# Reshaping a minibinder against a Post-SET domain-containing protein

The starting design is a 64-residue minibinder whose three helices lie against a Post-SET domain-containing protein from Actinomycetota. The target sequence may represent just one domain of that protein.

Target: MNREERIGMNEAVFRDVNERIQDVASAFDLTKEPLDLICECGDASCVERISLTRDEYERVRAESHLFAVASGHVAPDVEEVVETRSGYDVVRKFKGAPAEIAQKTDPRSGS

Starting design: NLEALKERGRGLSRREVRRLYREEIIRILAEAMPEIERDIAQGRAPSPEMFEALARLIEIWRRQ

The two are predicted to dock like this:
């Protein structure tokens, strides 16, 4: 597996965990305050947490190729920072293989 | 399932709901590890480091 594929698959695993966390937060009606999620960067060893409300998280999930990462955790060879927030950045995958991997692994679009 | 979680949270104090929520996050992280472990054993991504990262995240949530 090449670097772009490794990064994309790592981010997809972290995104899947965050999807499940946000579902549980919704079930407990805990989405009005920021909740801790995990950084969705391509570093497989990352253990940083990020803080988003449900509305913030849903804006990131609006497109398959958007991810939320700890501040400065962008991988600039495969993605660009498109928004900076307190405690996290939103990154967008570059067109081509990075974006295709993000779309193929998106649980919301794989139905 | 999410409907069962909603039911379990009814009637609980805010502190109890937050404790149950933390336990569910730990369960989510723990459930992801067997899938990664199988992929590693078969030589597929994601990397072995992610298995270790999820284990460390479980410990981080337990200490919060």
């Amino acid at each position: 597996m090449n670097r772009e594929e490794r990064i994309g698959m790592n981010e997809a695993v972290f995104r899947d965990v965050n999807e499940r966390i946000q579902d549980v937060a919704s079930a407990f009606d805990l989405t009005k305050e920021p909740l801790d999620l995990i950084c969705e960067c391509g570093d497989a060893s990352c253990v940083e947490r990020i803080s988003l409300t449900r509305d913030e998280y849903e804006r990131v999930r609006a497109e398959s190729h958007l991810f939320a990462v700890a501040s400065g955790h962008v991988a600039p060879d495969v993605e660009e920072v498109v928004e900076t927030r307190s405690g996290y950045d939103v990154v967008r995958k570059f067109k081509g293989a990075p974006a295709e991997i993000a779309q193929k692994t998106d649980p919301r679009s794989g139905s | 399932n999410l409907e069962a979680l909603k039911e379990r949270g009814r009637g609980l104090s805010r502190r109890e709901v937050r404790r149950l929520y933390r336990e569910e996050i730990i369960r989510i992280l723990a459930e992801a590890m067997p899938e990664i472990e199988r992929d590693i054993a078969q030589g597929r991504a994601p990397s072995p480091e992610m298995f270790e990262a999820l284990a460390r995240l479980i410990e981080i949530w337990r200490r919060q």

The binder's first two helices gather around target Val24 and Phe28, and binder Arg18 forms a salt bridge with target Glu33. The loop after helix 2 meets target Met1, Met9 and Val13, while helix 3 runs across target Ala44, Val47, Ile38 and Arg49.

All structures and binding changes here are computed predictions, not experimental observations. Each round makes one or more swaps in the working design, the best binder so far.

## Round 1: M50Y

Binder Met50, in helix 3, nestles among target Asn10, Val13, Phe14 and Ala44. With tyrosine there, the variant scores below the starting design. The ring's new setting includes a hydrogen bond to the backbone of target Gly42, but contact with Val13 is lost. Flexible methionine probably fits this hollow better, and it stays.

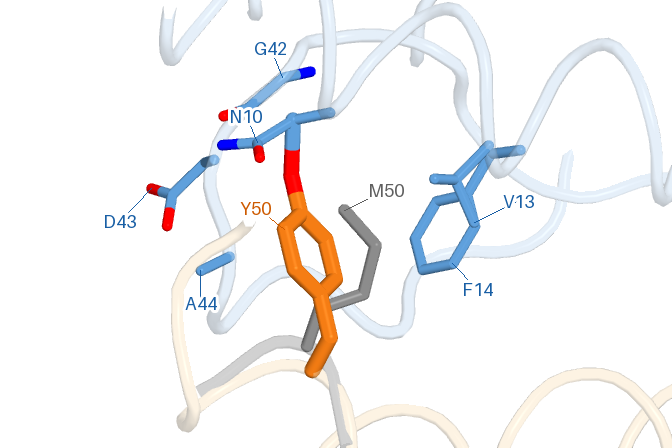
M50Y, with the old side chain gray, the new one orange, and target residues including Val13, Phe14 and Gly42 blue. Each close-up shows one of several predicted models, with close polar atoms joined by dashes; the description keeps to bonds found in a majority of the models.

## Round 2: R27P

Binder Arg27 lies in helix 2 and has no lasting contact with the target. Swapping it for proline makes predicted affinity fall sharply, and no reliable pose emerges. Proline cannot donate a backbone hydrogen bond, so it likely disrupts a helix that carries much of the interface.

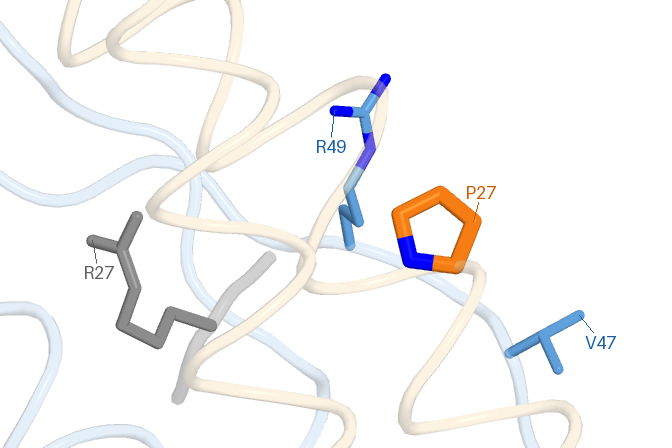
R27P overlaid on the earlier pose, with target Val47 and Arg49.

## Round 3: I25Y and E49M

Binder Ile25 in helix 2 touches target Ile21, and binder Glu49 in helix 3 touches target Ala44 and Ser45. Together the swaps score below the working design. Both new residues keep those partners, and the tyrosine adds a hydrogen bond to the backbone of target Asp36. However, binder Ile60 and Trp61 lose target Arg49, suggesting that the added bulk may displace the end of helix 3.

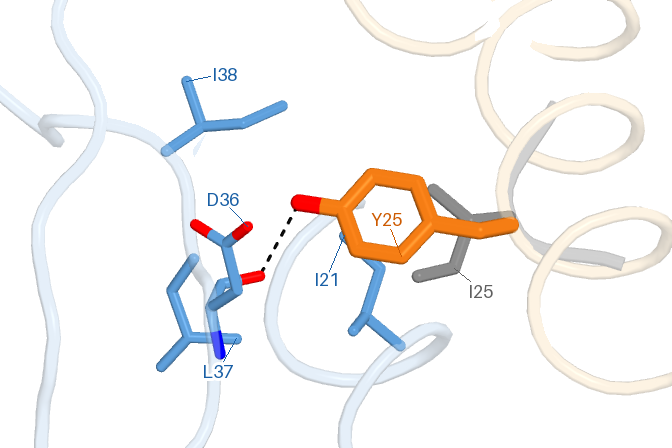
I25Y with target Ile21, Asp36 and Ile38.

## Round 4: I28Y

In helix 2, binder Ile28 rests against target Arg20 and Ile21. Predicted affinity falls steeply with tyrosine, and the binder cannot be placed with confidence. The large ring is probably too much for the space between the binder and target helices.

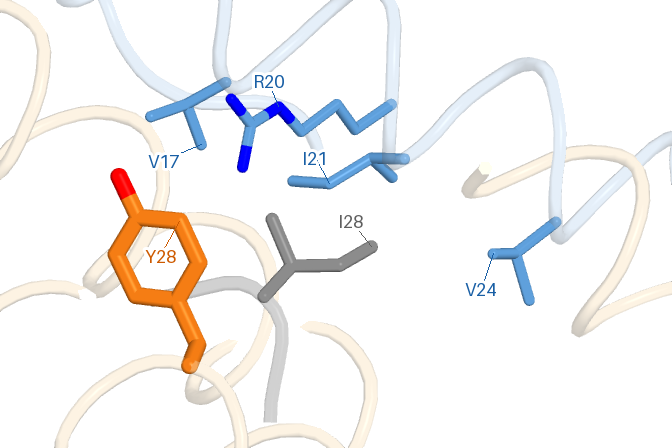
I28Y overlaid on the earlier pose, with target Val17, Arg20, Ile21 and Val24.

## Round 5: I60E

Binder Ile60, late in helix 3, leans on target Val47 and Arg49. The glutamate variant scores far below the working design and yields no dependable pose. Although a nearby arginine could offer a salt bridge, nonpolar contact with the valine and the arginine's carbon chain may matter more.

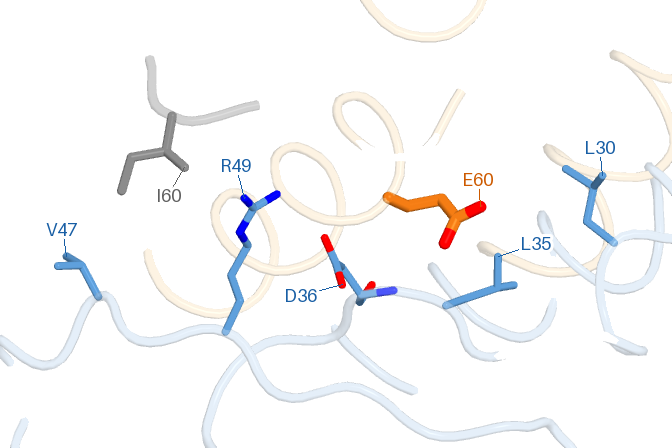
I60E overlaid on the earlier pose, with target Asp36, Val47 and Arg49.

## Round 6: E31W

Binder Glu31 in helix 2 only grazes target Arg20. When it becomes tryptophan, predicted affinity falls. The ring finds no stable partner, so the swap probably trades a favorable surface charge for exposed hydrophobic bulk.

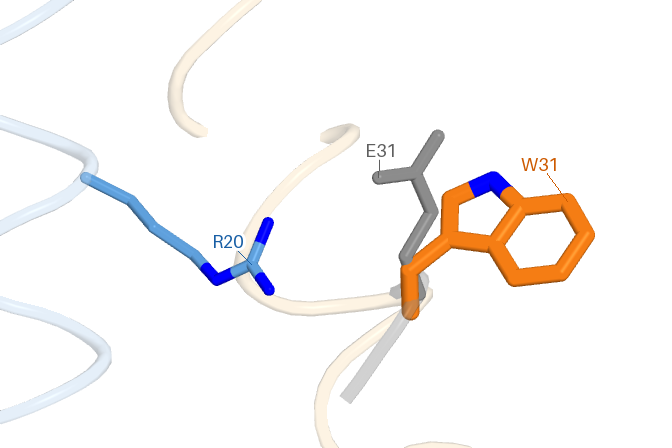
E31W with target Arg20.

## Round 7: V17A, Y21F and M50P

Binder Val17 and Tyr21 in helix 2 share target Phe28 and Leu30, while binder Met50 fills the hollow beside target Phe14. This combination scores below the working design. The phenylalanine extends to target Ile21 and Leu35, but the alanine loses Phe28 and the proline retains only Ala44. The lost packing plausibly outweighs the gain, though no swap is isolated.

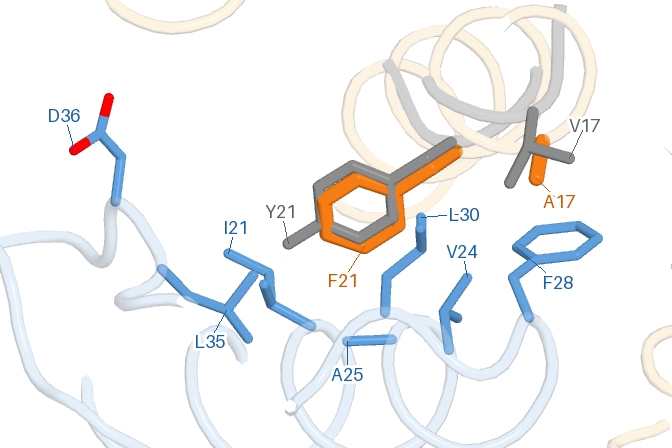
Y21F and V17A with target Ile21, Phe28, Leu30 and Leu35.

## Round 8: A45L

Binder Ala45, in the loop before helix 3, touches target Met1 and Met9. With leucine, predicted affinity rises. The longer side chain spans target Met9 and Val13, probably covering a nonpolar patch that alanine leaves open. Binder Ile36 also reaches Val13, and binder Glu35 gains a salt bridge to target Arg20 while nearing the like-charged Asp16. A45L joins the working design.

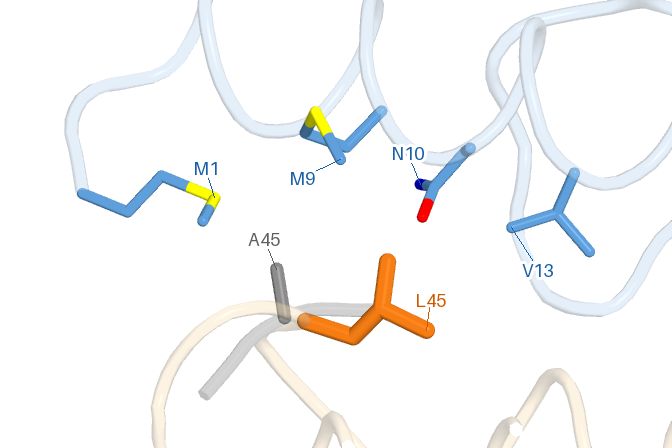
A45L with target Met1, Met9 and Val13.

## Round 9: L2F and I28K

Binder Leu2 in helix 1 contacts target Asp23, and binder Ile28 now lies across target Arg20, Ile21 and Val24. The pair of swaps scores far below the working design. The phenylalanine merely brushes target Ala27, and the lysine skims Arg20 and Val24. A positive charge beside arginine and nonpolar side chains is a likely cost, although L2F may contribute.

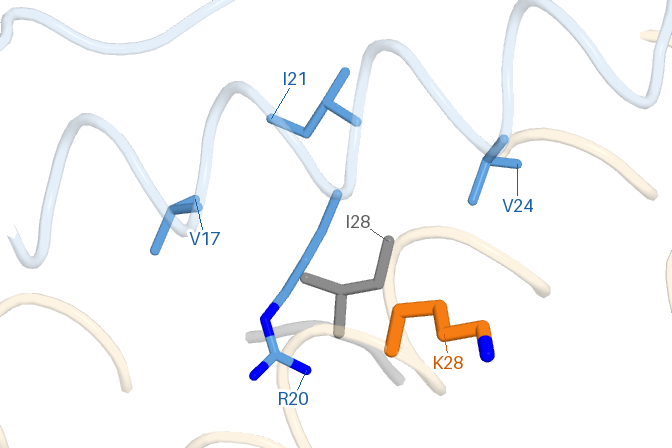
I28K with target Arg20, Ile21 and Val24.

## Round 10: S47R and A53G

Binder Ser47 in the loop lightly touches target Ala44, while binder Ala53 in helix 3 sits on target Ser45. Predicted affinity falls a long way. The new arginine lies near target Arg6, and the glycine makes only faint contact with Val47. Charge repulsion and a less stable helix could both be at work.

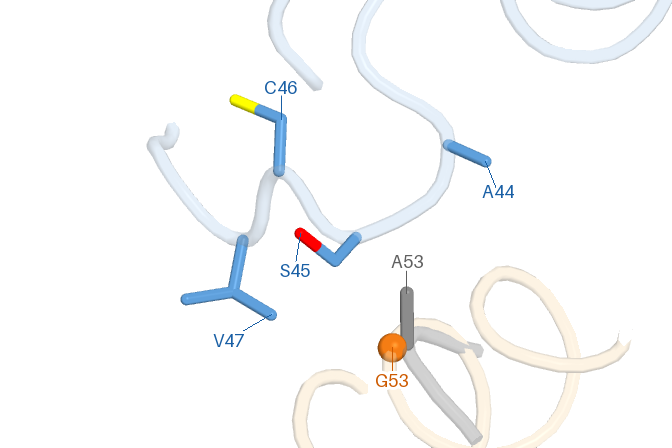
A53G with target Ala44, Ser45 and Val47.

## Round 11: G9L and I60M

Binder Gly9 in helix 1 is just within reach of target Phe28, and binder Ile60 rests on target Arg49. The variant scores far below the working design. The leucine settles on Phe28 and the methionine on target Val47, but binder Leu2 and Leu5 lose target Asp23 and Val24, respectively. Extra bulk may shift helix 1, and losing the isoleucine's contact may also count.

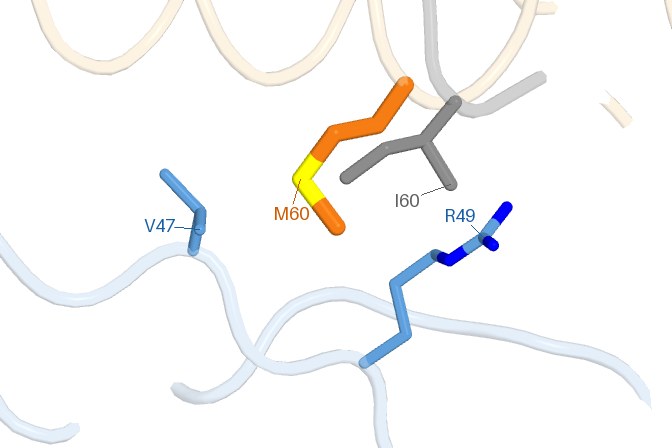
I60M with target Val47 and Arg49.

## Round 12: Y21N

Binder Tyr21 covers target Val24, Ala25, Phe28 and Leu30. Asparagine brings a large fall in predicted affinity, leaving the pose uncertain. With its present neighbors, this position seems to depend on a ring to cover the nonpolar patch.

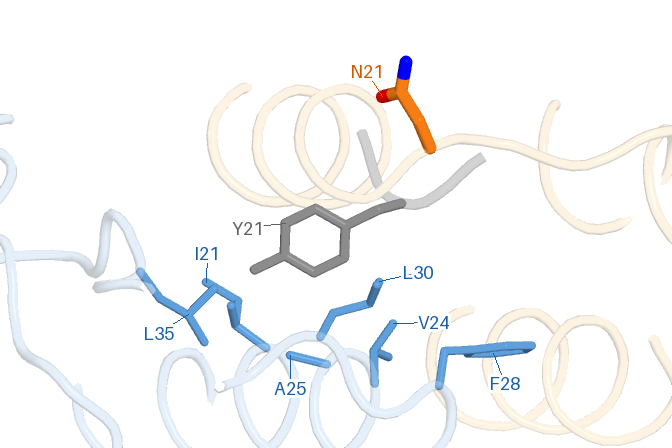
Y21N overlaid on the earlier pose, with target Val24, Ala25, Phe28 and Leu30.

## Round 13: R10P, Y21F and I36W

Binder Arg10, in the first loop, has no regular target partner. Binder Tyr21 occupies the patch around target Phe28, and binder Ile36 in helix 2 touches target Val13. The result scores far below the working design. The proline stays clear of the target, the phenylalanine keeps tyrosine's partners, and the tryptophan adds target Val17. Binder Ile28 loses target Ile21, perhaps because new bulk or an altered loop unseats helix 2.

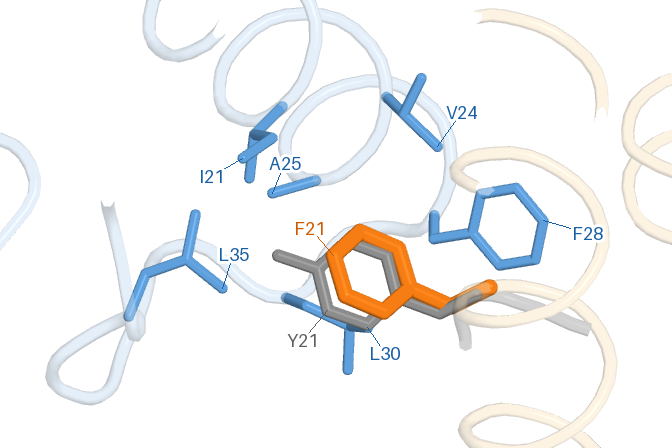
Y21F with target Val24, Ala25, Phe28 and Leu30.

## Round 14: V17R and W61F

Binder Val17 touches target Phe28 and Leu30, while binder Trp61, at the end of helix 3, spans target Ile21, Asp36, Ile38 and Arg49. This variant scores above the working design, and both swaps are kept.

The arginine preserves valine's contacts and hydrogen-bonds to the backbone of target Phe28. The phenylalanine holds target Asp36 and Arg49, and binder Tyr21 now reaches target Ile21 and Leu35. The gain could come from the hydrogen bond, from room freed by the smaller ring, or from both.

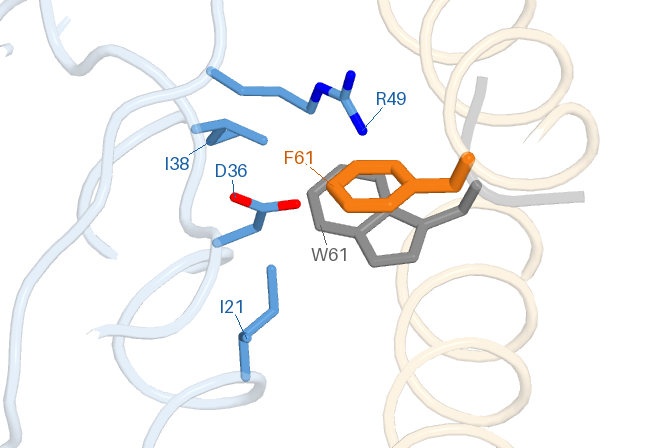
W61F with target Ile21, Asp36, Ile38 and Arg49.

## Round 15: K6R, Y21N and I36V

Binder Lys6 in helix 1 rests on target Ala27, and binder Ile36 on target Val13. Binder Tyr21 contacts target Ile21, Val24, Ala25, Leu30 and Leu35, and hydrogen-bonds to the Asp36 backbone. Predicted affinity rises, and all three swaps carry forward.

The asparagine hydrogen-bonds to the backbone of target Ala25 and lies against Phe28 and Leu30. The new arginine and valine touch the target only lightly, while binder Phe61 gains target Ile38. Given round 12, Y21N evidently depends on context. The accompanying swaps, or those of round 14, may seat the binder so that a short side chain can reach the target backbone.

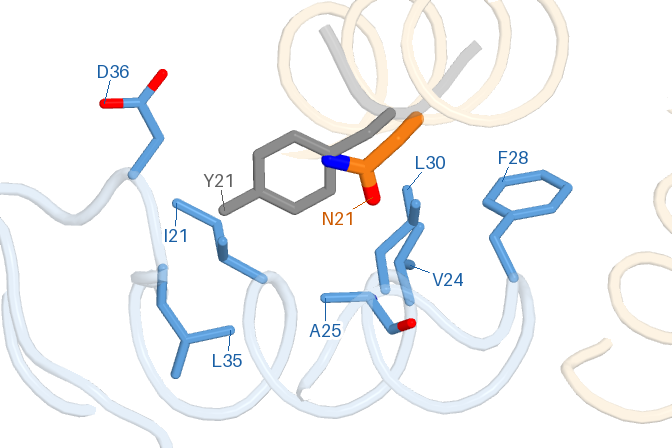
Y21N with target Ala25, Phe28, Leu30 and Asp36.

## Round 16: F61L

Binder Phe61 lies against target Ile38 and Arg49. Leucine here scores far below the working design. It keeps no consistent contact, the pose moves, and binder Ile60 and Gln64 both lose target Arg49. An aromatic ring probably supplies the reach and broad face needed to anchor this end of helix 3.

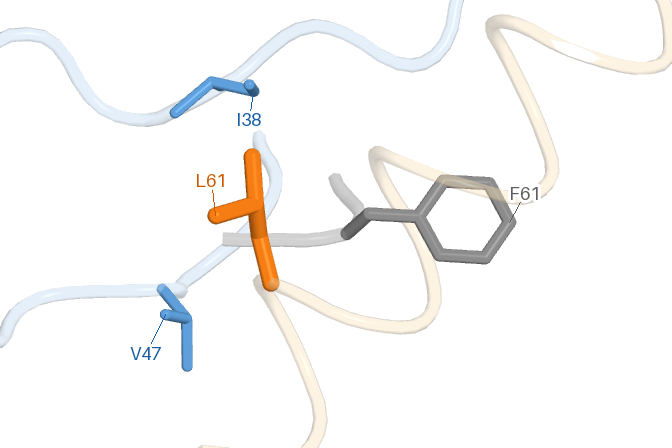
F61L with the old binder overlaid on the new pose, showing target Ile38 and Val47.

## Round 17: V36W

Binder Val36 makes glancing contact with target Val13. On swapping it for tryptophan, predicted affinity falls sharply. The ring engages target Val13 and Val17, but binder Ile28 loses target Ile21, as in round 13, and binder Glu24 loses target Phe28. Tryptophan seems to act as a wedge, gaining local contact at the expense of the rest of helix 2.

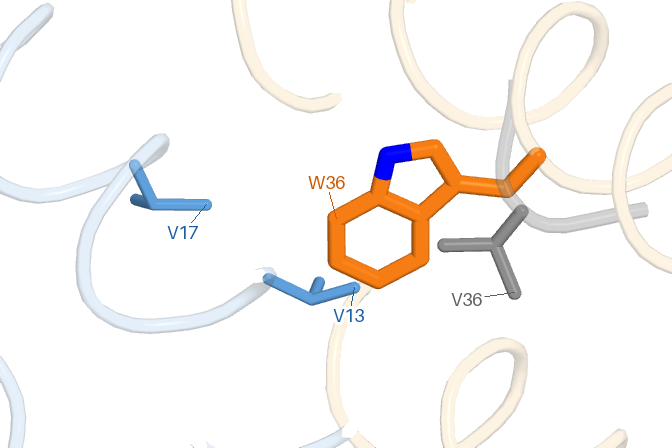
V36W with target Val13 and Val17.

## Round 18: R6K and P46G

Binder Arg6 brushes target Ala27, and binder Pro46 in the loop contacts target Met1 and the target's own Arg6. Predicted affinity is essentially unchanged, and neither swap is adopted. The lysine regains firmer contact with Ala27, whereas the glycine hardly reaches Met1. Either both positions are tolerant or the effects cancel.

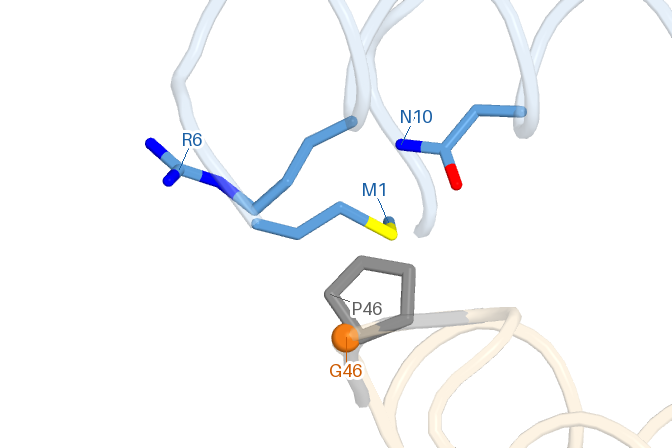
P46G with target Met1, Arg6 and Asn10.

## Round 19: L5F, G9N and L29F

In helix 1, binder Leu5 sits on target Val24 and Phe28, and binder Gly9 grazes the latter. Binder Leu29 in helix 2 just reaches target Val17. The variant scores far below the working design, with no trustworthy pose. All three swaps add bulk, so crowding is plausible, but there are no contacts to identify the cause.

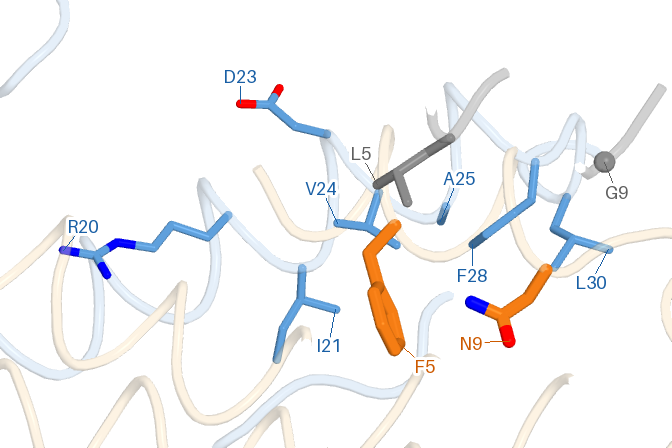
L5F and G9N overlaid on the earlier pose, with target Val24 and Phe28.

## The design with K6R, V17R, Y21N, I36V, A45L and W61F

The best design overall is the one from round 15. It scores far above the start, and its interface is predicted with confidence.

Final design: NLEALRERGRGLSRRERRRLNREEIIRILAEAMPEVERDIAQGRLPSPEMFEALARLIEIFRRQ

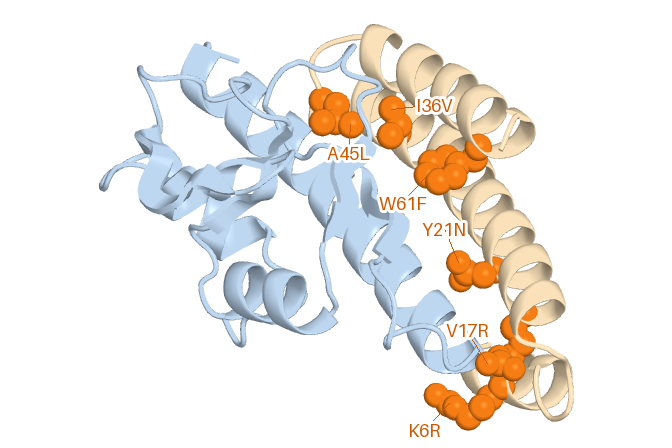
The whole final complex, with the target pale blue, the binder pale orange, and side chains that differ from the start as orange spheres.

## What this target wants from a binder

The predictions favor moderately sized nonpolar side chains along the target's helix: binder Leu45 on target Met9 and Val13, binder Met50 beside target Phe14, binder Ile25 and Ile28 on target Ile21, and binder Leu5 on target Val24 and Phe28. A45L is the only gain traced to a single swap.

Near the end of that helix, they favor a combination in which binder Arg17 and Asn21 hydrogen-bond to the target backbone, alongside the salt bridge from binder Arg18 to target Glu33. The asparagine is favored only in the company of other swaps. Around target Ile38, Val47 and Arg49, the preference is for isoleucine at binder position 60 and an aromatic ring at 61.

The predictions disfavor large rings at binder positions 28, 31, 36 and 50, proline within helix 2, a negative charge at 60 and, less certainly, a positive charge at 28 or 47. They also warn against judging a swap by its own new contacts, since added packing or a hydrogen bond often scores lower when contacts elsewhere are lost.